Student: The target is a pyridoxamine 5'-phosphate oxidase family protein from Actinomycetes.

Target sequence: MSADADTTTGNAEITEQDVRNKLTGILATTSIDLATSKDGVNWCSSAFFAHLDDDPFRLTLILESGGRTLEALRANPNVGIKVVSGGFTDPFAQGLATVEVRDPADREETFQALVQKEPMIEPFFATPVEALLVHVDWWRVTHVGAGWLPGRRLDRVSA

Starting minibinder, 72 residues: MTRKEAQVRLVYALYRYAVKKGILDENDERGRDYLRYHLKAVEDNDPKGLKIIRTLADIFEDDDDEEFIKFL

This is the structural model for those sequences.
């Protein structure tokens, strides 16, 4: 149809696809930071994670069964998320999400996705862990080095 | 204590914890592979390996093991 946006030189027009591409690059990073809350007490932690079905709004991760992060998420499934790919000028993403603890029958998908992304974590599946889905509502993608400030919002398209 | 010395101690603390929990077996190639990989990452200042070490330290929330932390 119109190719005018495609003929624009420079970074004056950041498209939704540009934001999605940047996000995909950020999500190659090994770990995600989680901001949890239970009874008015906040906790920050990290987890190894992957996204499923090439969908940056559908993440998966494992957490220690007896840990305070999982305890908080069972009580309050709302989670703030952040993925940092480098230093100050490198891109990062922030988001809001809800979590769901996976049924044991579905855990293998999580384990496979995590090991494919980072093989060194495979031995940890032998301990008491739970697999979780993270349903991301929206991301905010920031890249100071490319002039993406303020960050660009990417919403989950209604499924 | 230097940054590298602290990182080496962390790698060994995580290893001992993983062995205690049955994640790794000290007589198994996986235990040797864990140490080799992460000690090499510390030596080389490899950002991927260092981030894995940091994430592992964050993940283990078992406060019952305070005694092994004191050996750091």
């Amino acid at each position: 149809m119109s190719a005018d946006a495609d003929t624009t030189t420079g970074n004056a027009e950041i498209t939704e696809q540009d934001v999605r591409n940047k996000l995909t690059g950020i999500l190659a990073t090994t770990s995600i930071d989680l901001a949890t809350s239970k009874d008015g007490v906040n906790w920050c932690s990290s987890a190894f994670f992957a996204h499923l079905d090439d969908d940056p709004f559908r993440l998966t991760l494992i957490l220690e069964s007896g840990g305070r992060t999982l305890e908080a998420l069972r009580a309050n499934p709302n989670v703030g998320i952040k993925v940092v790919s480098g230093g100050f000028t490198d891109p990062f993403a922030q988001g809001l999400a809800t979590v769901e603890v996976r049924d044991p029958a579905d855990r293998e998908e999580t384990f496979q996705a995590l090991v494919q992304k980072e093989p060194m974590i495979e031995p940890f599946f032998a301990t008491p862990v739970e697999a979780l889905l993270v349903h991301v509502d929206w991301w905010r993608v920031t890249h100071v080095g490319a002039g993406w400030l303020p960050g660009r919002r990417l919403d989950r398209v209604s499924a | 204590m230097t940054r590298k010395e602290a990182q080496v101690r962390l790698v060994y603390a995580l290893y001992r914890y993983a062995v205690k929990k049955g994640i790794l077996d000290e007589n198994d190639e996986r235990g040797r592979d864990y140490l080799r990989y992460h000690l090499k990452a510390v030596e080389d200042n490899d950002p991927k390996g260092l981030k894995i070490i940091r994430t592992l330290a964050d993940i283990f929330e078992d406060d019952d093991d305070e005694e092994f932390i004191k050996f750091l």

What is the site like?

Tutor: It spans target strands carrying Ser31, Ser46, Phe48 and Glu64, a helical stretch with Met120 and Phe124, and loops bearing Glu118 and Thr127. All structures and binding outcomes here come from computational prediction rather than laboratory measurement. The starting design, which has no reliable predicted position on the target, is our first baseline. A mutant's changes carry forward only if it beats the baseline.

Student: What happens with p.Lys21Arg + p.Ile23Gln + p.Asp33Lys in the binder?

Tutor: Predicted affinity rises, and this mutant becomes the baseline. The binder now settles into a defined position. Arg21, in its first helix, forms a salt bridge with target Glu64 and a hydrogen bond to Thr127. In the following loop, Gln23 also hydrogen-bonds to target Thr127 and rests against Pro123 and Phe124. Lys33, in the second helix, only grazes target Met120. The polar pairings plausibly help, but the three changes share the credit.

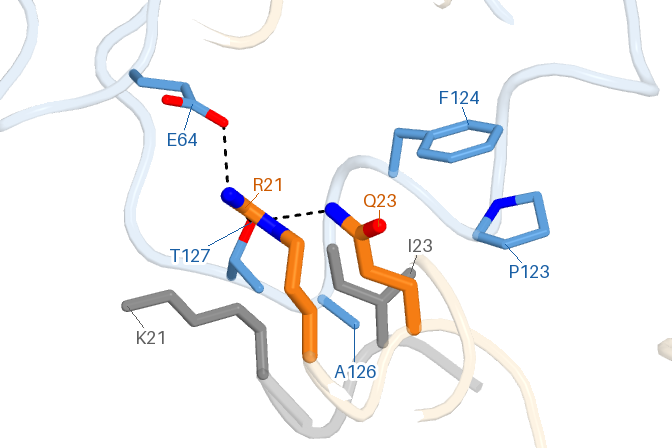
Binder changes p.Ile23Gln and p.Lys21Arg, old side chains gray and new ones orange, with target Glu64, Pro123, Phe124 and Thr127 in blue. The close-ups each come from a single predicted structure, whose polar contacts are dashed; some don't hold up in repeat predictions, and the text doesn't count them.

Student: And p.Leu14Ile?

Tutor: It outperforms the baseline by a wide margin in silico and is kept. Neither side chain at this first-helix position makes lasting contact with the target. Elsewhere, binder Gln23 gains a hydrogen bond to the target's Phe124 backbone, and binder Lys33 and Lys51 meet target Met120 and Thr29, respectively, while some other contacts disappear. Isoleucine may adjust how the binder's helices sit together, though that is an inference.

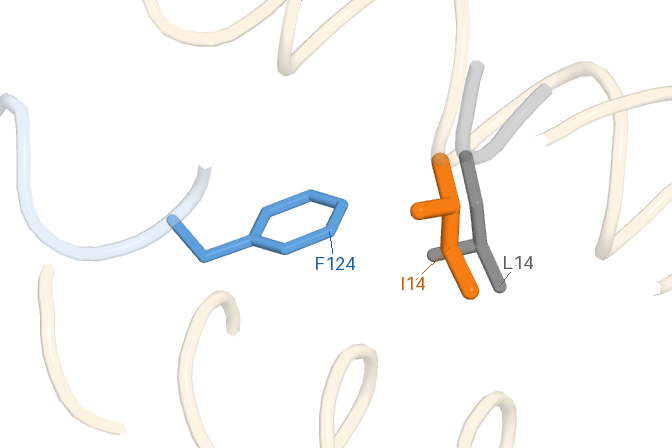
Binder change p.Leu14Ile, shown with target Phe124.

Student: How does p.Tyr34Phe + p.Lys48Arg fare?

Tutor: The modelled interface improves, so both changes join the baseline. In the binder's second helix, Phe34 retains tyrosine's contact with target Phe124 and adds Met120, a suitably nonpolar neighbour. In the third helix, Arg48 preserves lysine's salt bridge to target Glu118, while also touching Thr30 and hydrogen-bonding to the backbones of Ala28 and Lys117. This mutant alone cannot separate the two contributions.

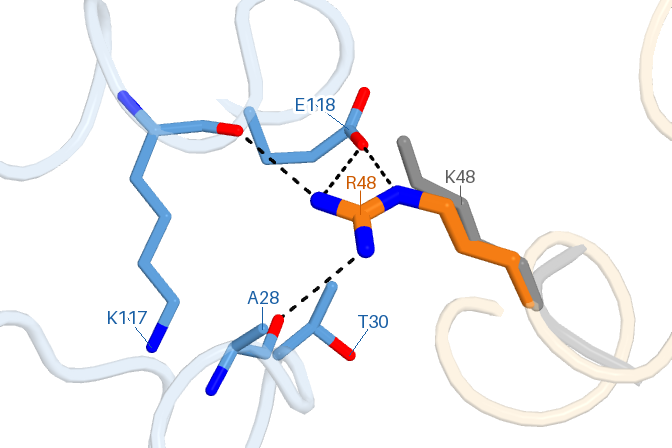
Binder change p.Lys48Arg with target Ala28, Thr30, Lys117 and Glu118.

Student: What about p.Thr55Tyr + p.Phe60Tyr?

Tutor: Predicted affinity falls sharply, and the binder can no longer be placed reliably. Both positions lie in its third helix. In the baseline, Thr55 hydrogen-bonds to target Ser31 and nestles against Ser46, Ala47 and Phe48, while binder Phe60 meets target Phe124. Tyrosine may be too bulky at 55, or its hydroxyl unwelcome at 60.

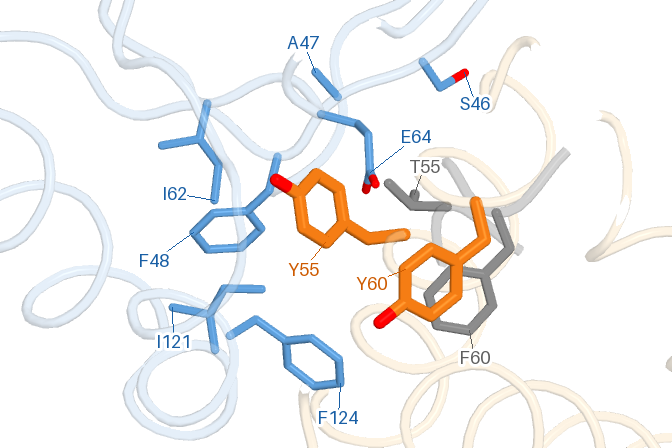
Binder changes p.Thr55Tyr + p.Phe60Tyr with target Ser46, Ala47, Phe48 and Phe124.

Student: What does p.Ile52Glu + p.Asp58Leu do?

Tutor: It underperforms badly in silico. Ile52, in the binder's third helix, lies against target Phe48 and Glu118. Glutamate there touches Met120 instead and brings a negative charge near Glu118, which probably repels it. Further along, binder Leu58 still touches target Ser46 but cannot make aspartate's hydrogen bond. Some packing on target Met120 and Phe124 is lost elsewhere too.

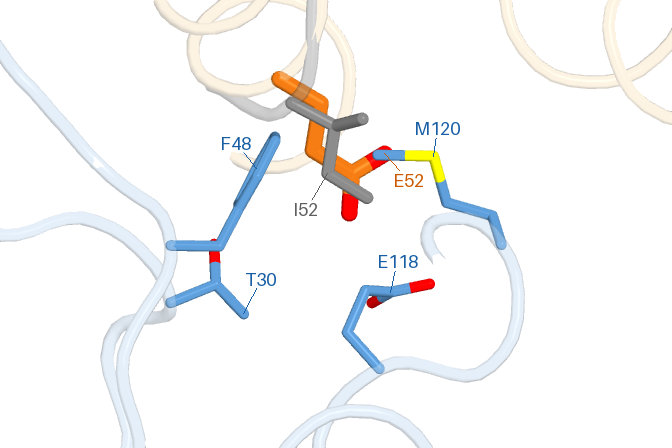
Binder change p.Ile52Glu with target Thr30, Phe48, Glu118 and Met120.

Student: And p.Thr55Leu + p.Ile59Gln?

Tutor: The modelled interface deteriorates severely, leaving no dependable arrangement to inspect. Leucine is larger than binder Thr55 and lacks the hydroxyl that bonds to target Ser31. One helical turn away, polar glutamine replaces an isoleucine that leans on target Phe48 and Glu64. Either change could spoil the fit against the strands.

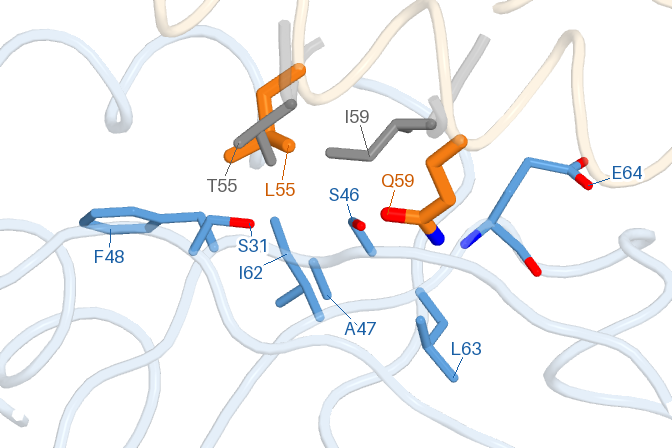
Binder changes p.Thr55Leu + p.Ile59Gln with target Ser31, Ser46, Phe48 and Glu64.

Student: How about p.Gln23Ile + p.Thr55Ser + p.Asp63Ile?

Tutor: Predicted affinity drops steeply, again without a trustworthy complex. Isoleucine cannot reproduce binder Gln23's hydrogen bonds, and serine at 55 keeps a hydroxyl but gives up a methyl group available for packing. Replacing Asp63 in a binder loop removes a negative charge near target Glu64, but any benefit is hidden in this combination.

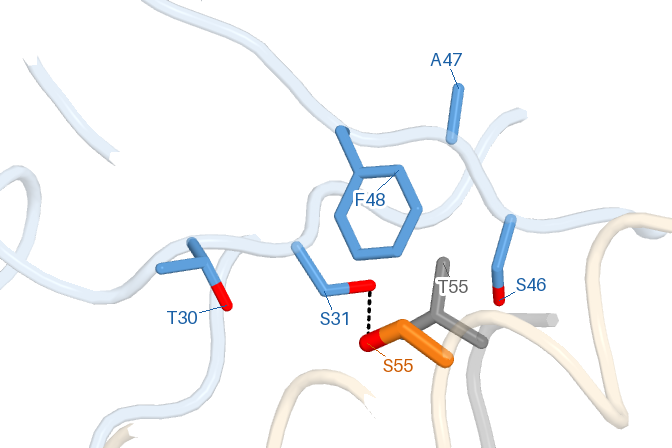
Binder change p.Thr55Ser with target Ser31, Ser46, Ala47 and Phe48.

Student: What happens with p.Arg48Lys alone?

Tutor: This reversion greatly underperforms the baseline in silico. Lysine keeps the salt bridge with target Glu118 but loses the Thr30 contact and the hydrogen bonds to the Ala28 and Lys117 backbones. Positive charge therefore seems insufficient. Arginine's broad guanidinium group can donate hydrogen bonds in several directions, which probably suits this spot.

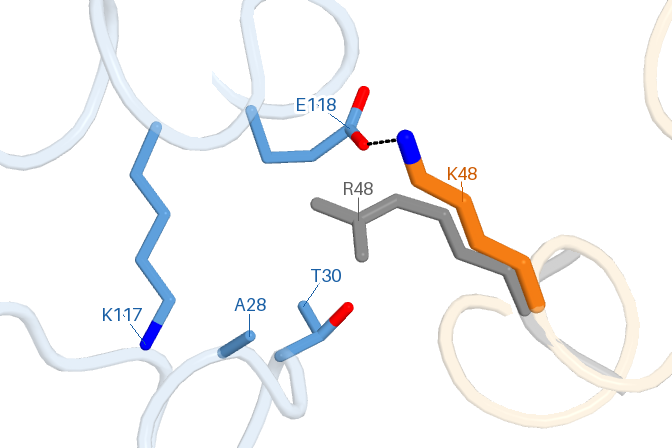
Binder change p.Arg48Lys with target Ala28, Thr30, Lys117 and Glu118.

Student: And p.Asp58Ser?

Tutor: There is a large fall in predicted affinity. Binder Asp58 touches and hydrogen-bonds to target Ser46, whereas serine hardly reaches it. Contacts with target Trp43 and Gly67 also pass from binder Asp62 to Glu61. Since leucine loses the Ser46 bond too, position 58 appears to need both reach and a hydrogen-bond acceptor.

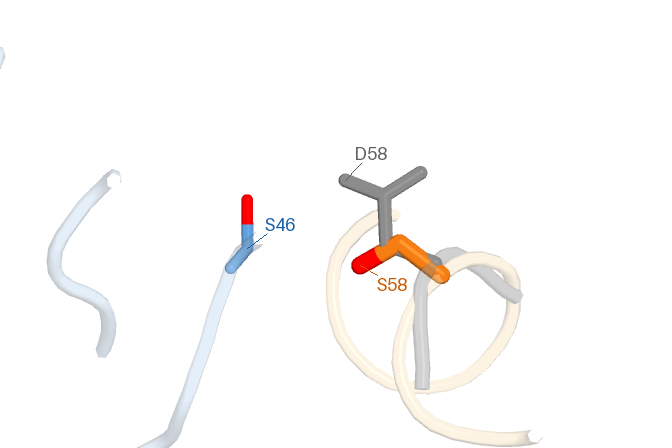
Binder change p.Asp58Ser, shown with target Ser46.

Student: What comes of p.Tyr37Met + p.Leu56Phe?

Tutor: The modelled interface deteriorates markedly. Yet binder position 37, in the second helix, still meets target Met120, and 56, in the third, still meets Phe48 and Phe124, so those contacts don't explain it. Elsewhere, binder Gln23 loses its bond to the target backbone, Ile59 leaves target Glu64, and hydrogen bonds rearrange around binder Glu61 and Asp62. The altered shapes may nudge the whole binder.

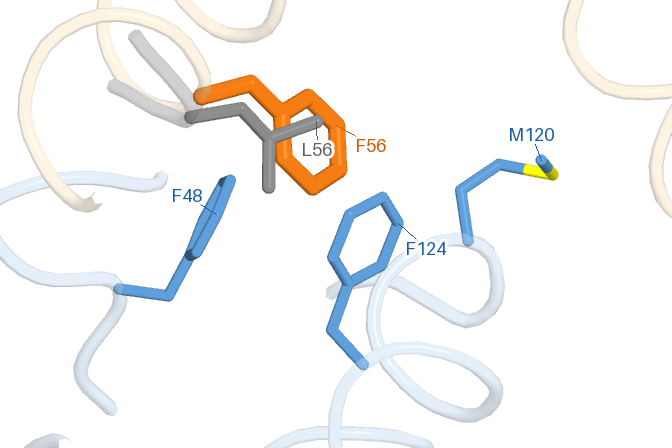
Binder change p.Leu56Phe with target Phe48, Met120 and Phe124.

Student: How does p.Ala18Tyr + p.Thr55Met compare?

Tutor: It underperforms heavily in silico, with no convincing placement. Ala18, in the binder's first helix, sits against target Phe124, where tyrosine may not fit. Methionine at binder position 55 adds length and removes the hydroxyl that engages target Ser31. Crowding is plausible at either position.

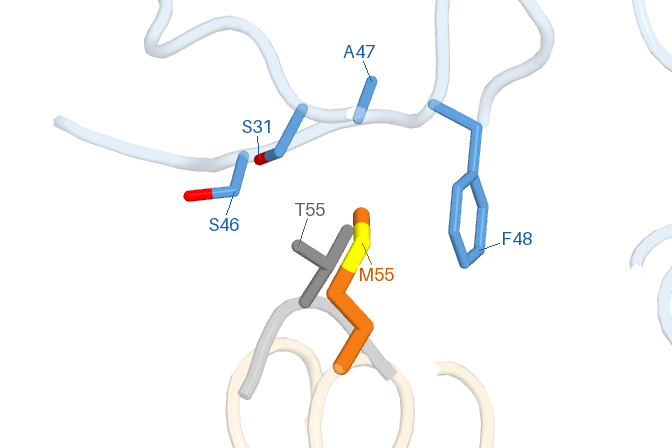
Binder change p.Thr55Met with target Ser31, Ser46, Ala47 and Phe48.

Student: And p.Ala18Val + p.Gln23Tyr + p.Lys51His?

Tutor: Predicted affinity falls a long way, and the binding geometry becomes uncertain. Valine and tyrosine both add bulk where the baseline touches target Phe124. Histidine is shorter than Lys51, in the binder's third helix, and might miss its hydrogen bond to the target's Val84 backbone. No single change can be blamed.

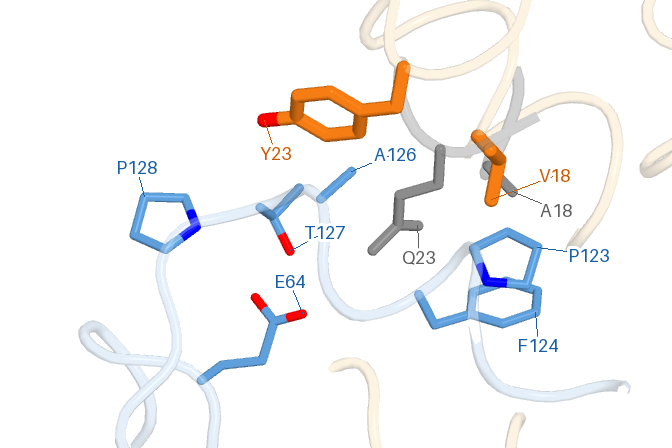
Binder changes p.Gln23Tyr and p.Ala18Val, overlaid on the baseline's pose, with target Glu64, Pro123, Phe124 and Thr127.

Student: What does p.Gln23Ile do by itself?

Tutor: The modelled interface becomes much poorer. Isoleucine lies against target Pro123, Phe124 and Thr127, but glutamine's hydrogen bonds to Thr127 and the Phe124 backbone are gone. Binder Asp62 also loses its packing against target Arg68. Nonpolar contact apparently cannot replace those bonds, and this change could account for much of the earlier loss with p.Gln23Ile + p.Thr55Ser + p.Asp63Ile.

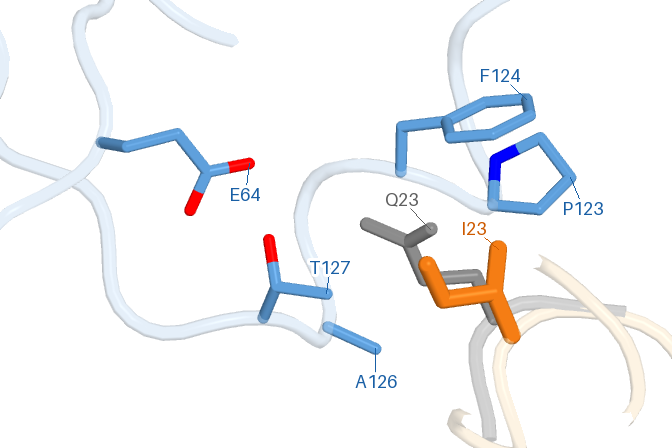
Binder change p.Gln23Ile with target Pro123, Phe124 and Thr127.

Student: What about p.Gln23Ile + p.His38Leu + p.Lys51Arg?

Tutor: In silico, it trails the baseline by a long way. Binder Ile23 again lacks the hydrogen bonds. Leu38, in the second helix, touches target Met120 as histidine does, while binder Arg51 trades the target's Val84 backbone for a bond to Thr29. Because p.Gln23Ile is so costly alone, its companions are hard to judge.

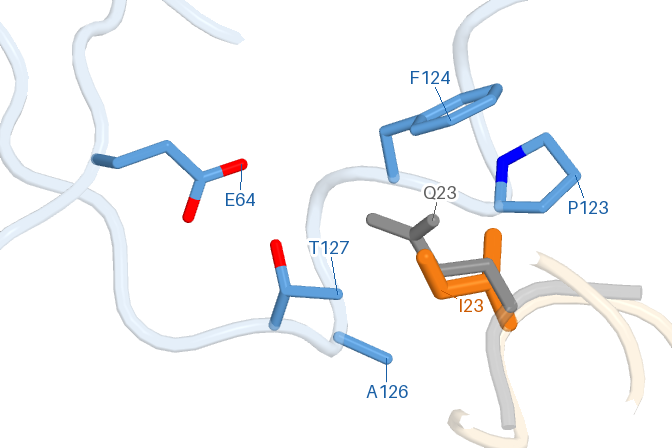
Close-up of binder change p.Gln23Ile with target Glu64, Pro123, Phe124 and Thr127.

Student: And p.Gln23Ile + p.Ile52Val?

Tutor: Predicted affinity is far lower. The smaller valine at binder position 52 still reaches target Phe48 and Glu118, though binder Arg21 and Phe34 lose their respective contacts with target Thr127 and Met120. The missing glutamine may be explanation enough.

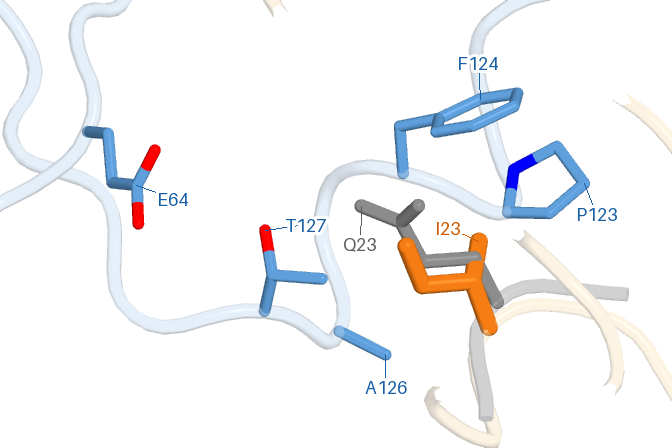
Target Pro123, Phe124 and Thr127, drawn with binder change p.Gln23Ile.

Student: How does p.Gln23Ile + p.Lys51Arg + p.Ile52Val do?

Tutor: The modelled interface deteriorates greatly. Here binder Arg51 keeps the bond to the target's Val84 backbone and touches Ser31, and binder Val52 adds target Thr30. Those extra contacts evidently don't offset the losses, which include Gln23's hydrogen bonds and a backbone bond between binder Asp62 and target Arg68.

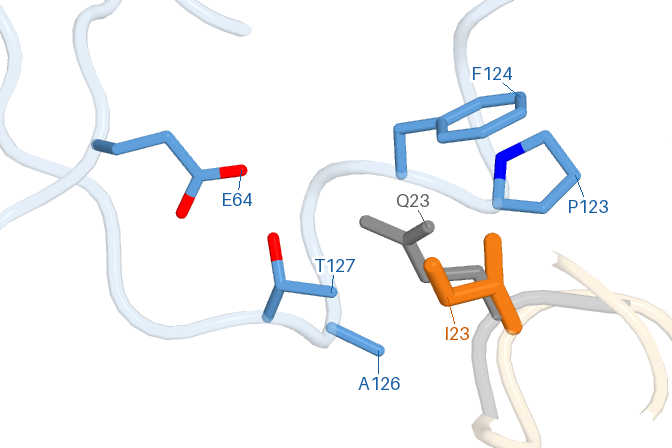
Binder change p.Gln23Ile, shown with target Pro123, Phe124, Ala126 and Thr127.

Student: Which design ranks highest overall?

Tutor: The baseline carrying p.Leu14Ile + p.Lys21Arg + p.Ile23Gln + p.Asp33Lys + p.Tyr34Phe + p.Lys48Arg. It far outperforms the starting design in silico, and its interface is confidently predicted.

Its sequence: MTRKEAQVRLVYAIYRYAVKRGQLDENDERGRKFLRYHLKAVEDNDPRGLKIIRTLADIFEDDDDEEFIKFL

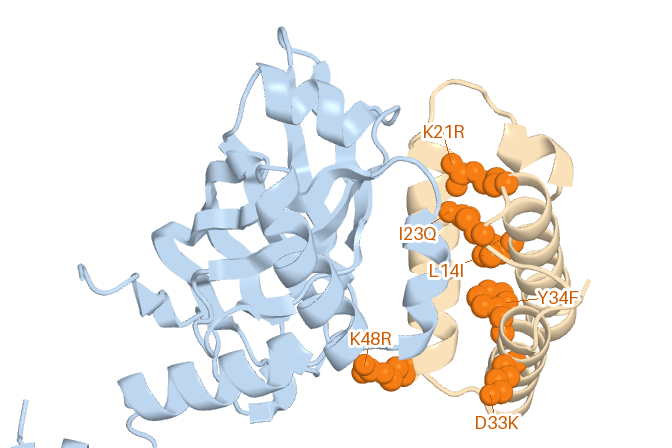
The whole final complex, with the target pale blue, the binder pale orange and side chains that differ from the start as orange spheres.

Student: So what does this target want from a binder?

Tutor: The predictions favor a closely fitted nonpolar centre surrounded by hydrogen bonds. Binder Ile52, Leu56 and Ile59 cover target Phe48. Binder Ala18, Leu24, Phe34, Leu56 and Phe60 gather around target Phe124, and binder Phe34, Tyr37 and His38 meet target Met120.

The clearest preferences come from single changes to the binder: glutamine at 23 for target Thr127 and the Phe124 backbone, arginine at 48 for Glu118 and nearby backbone, and aspartate at 58 for Ser46. Isoleucine is also favored at 14, apparently indirectly. Small, hydroxyl-bearing Thr55 seems to suit the surface around target Ser31, although it is never changed alone. Further modelled links join binder Arg21 to target Glu64, binder Asp62 to target Trp43, Arg68 and Thr69, and binder Asp64 to target Arg68.

The predictions argue against giving up the hydrogen bonds at binder positions 23, 48 and 58, even when packing or charge survives. More tentatively, since the evidence comes from combined changes, they disfavor extra bulk at 18, 55 and 56, and a negative charge at 52 beside target Glu118.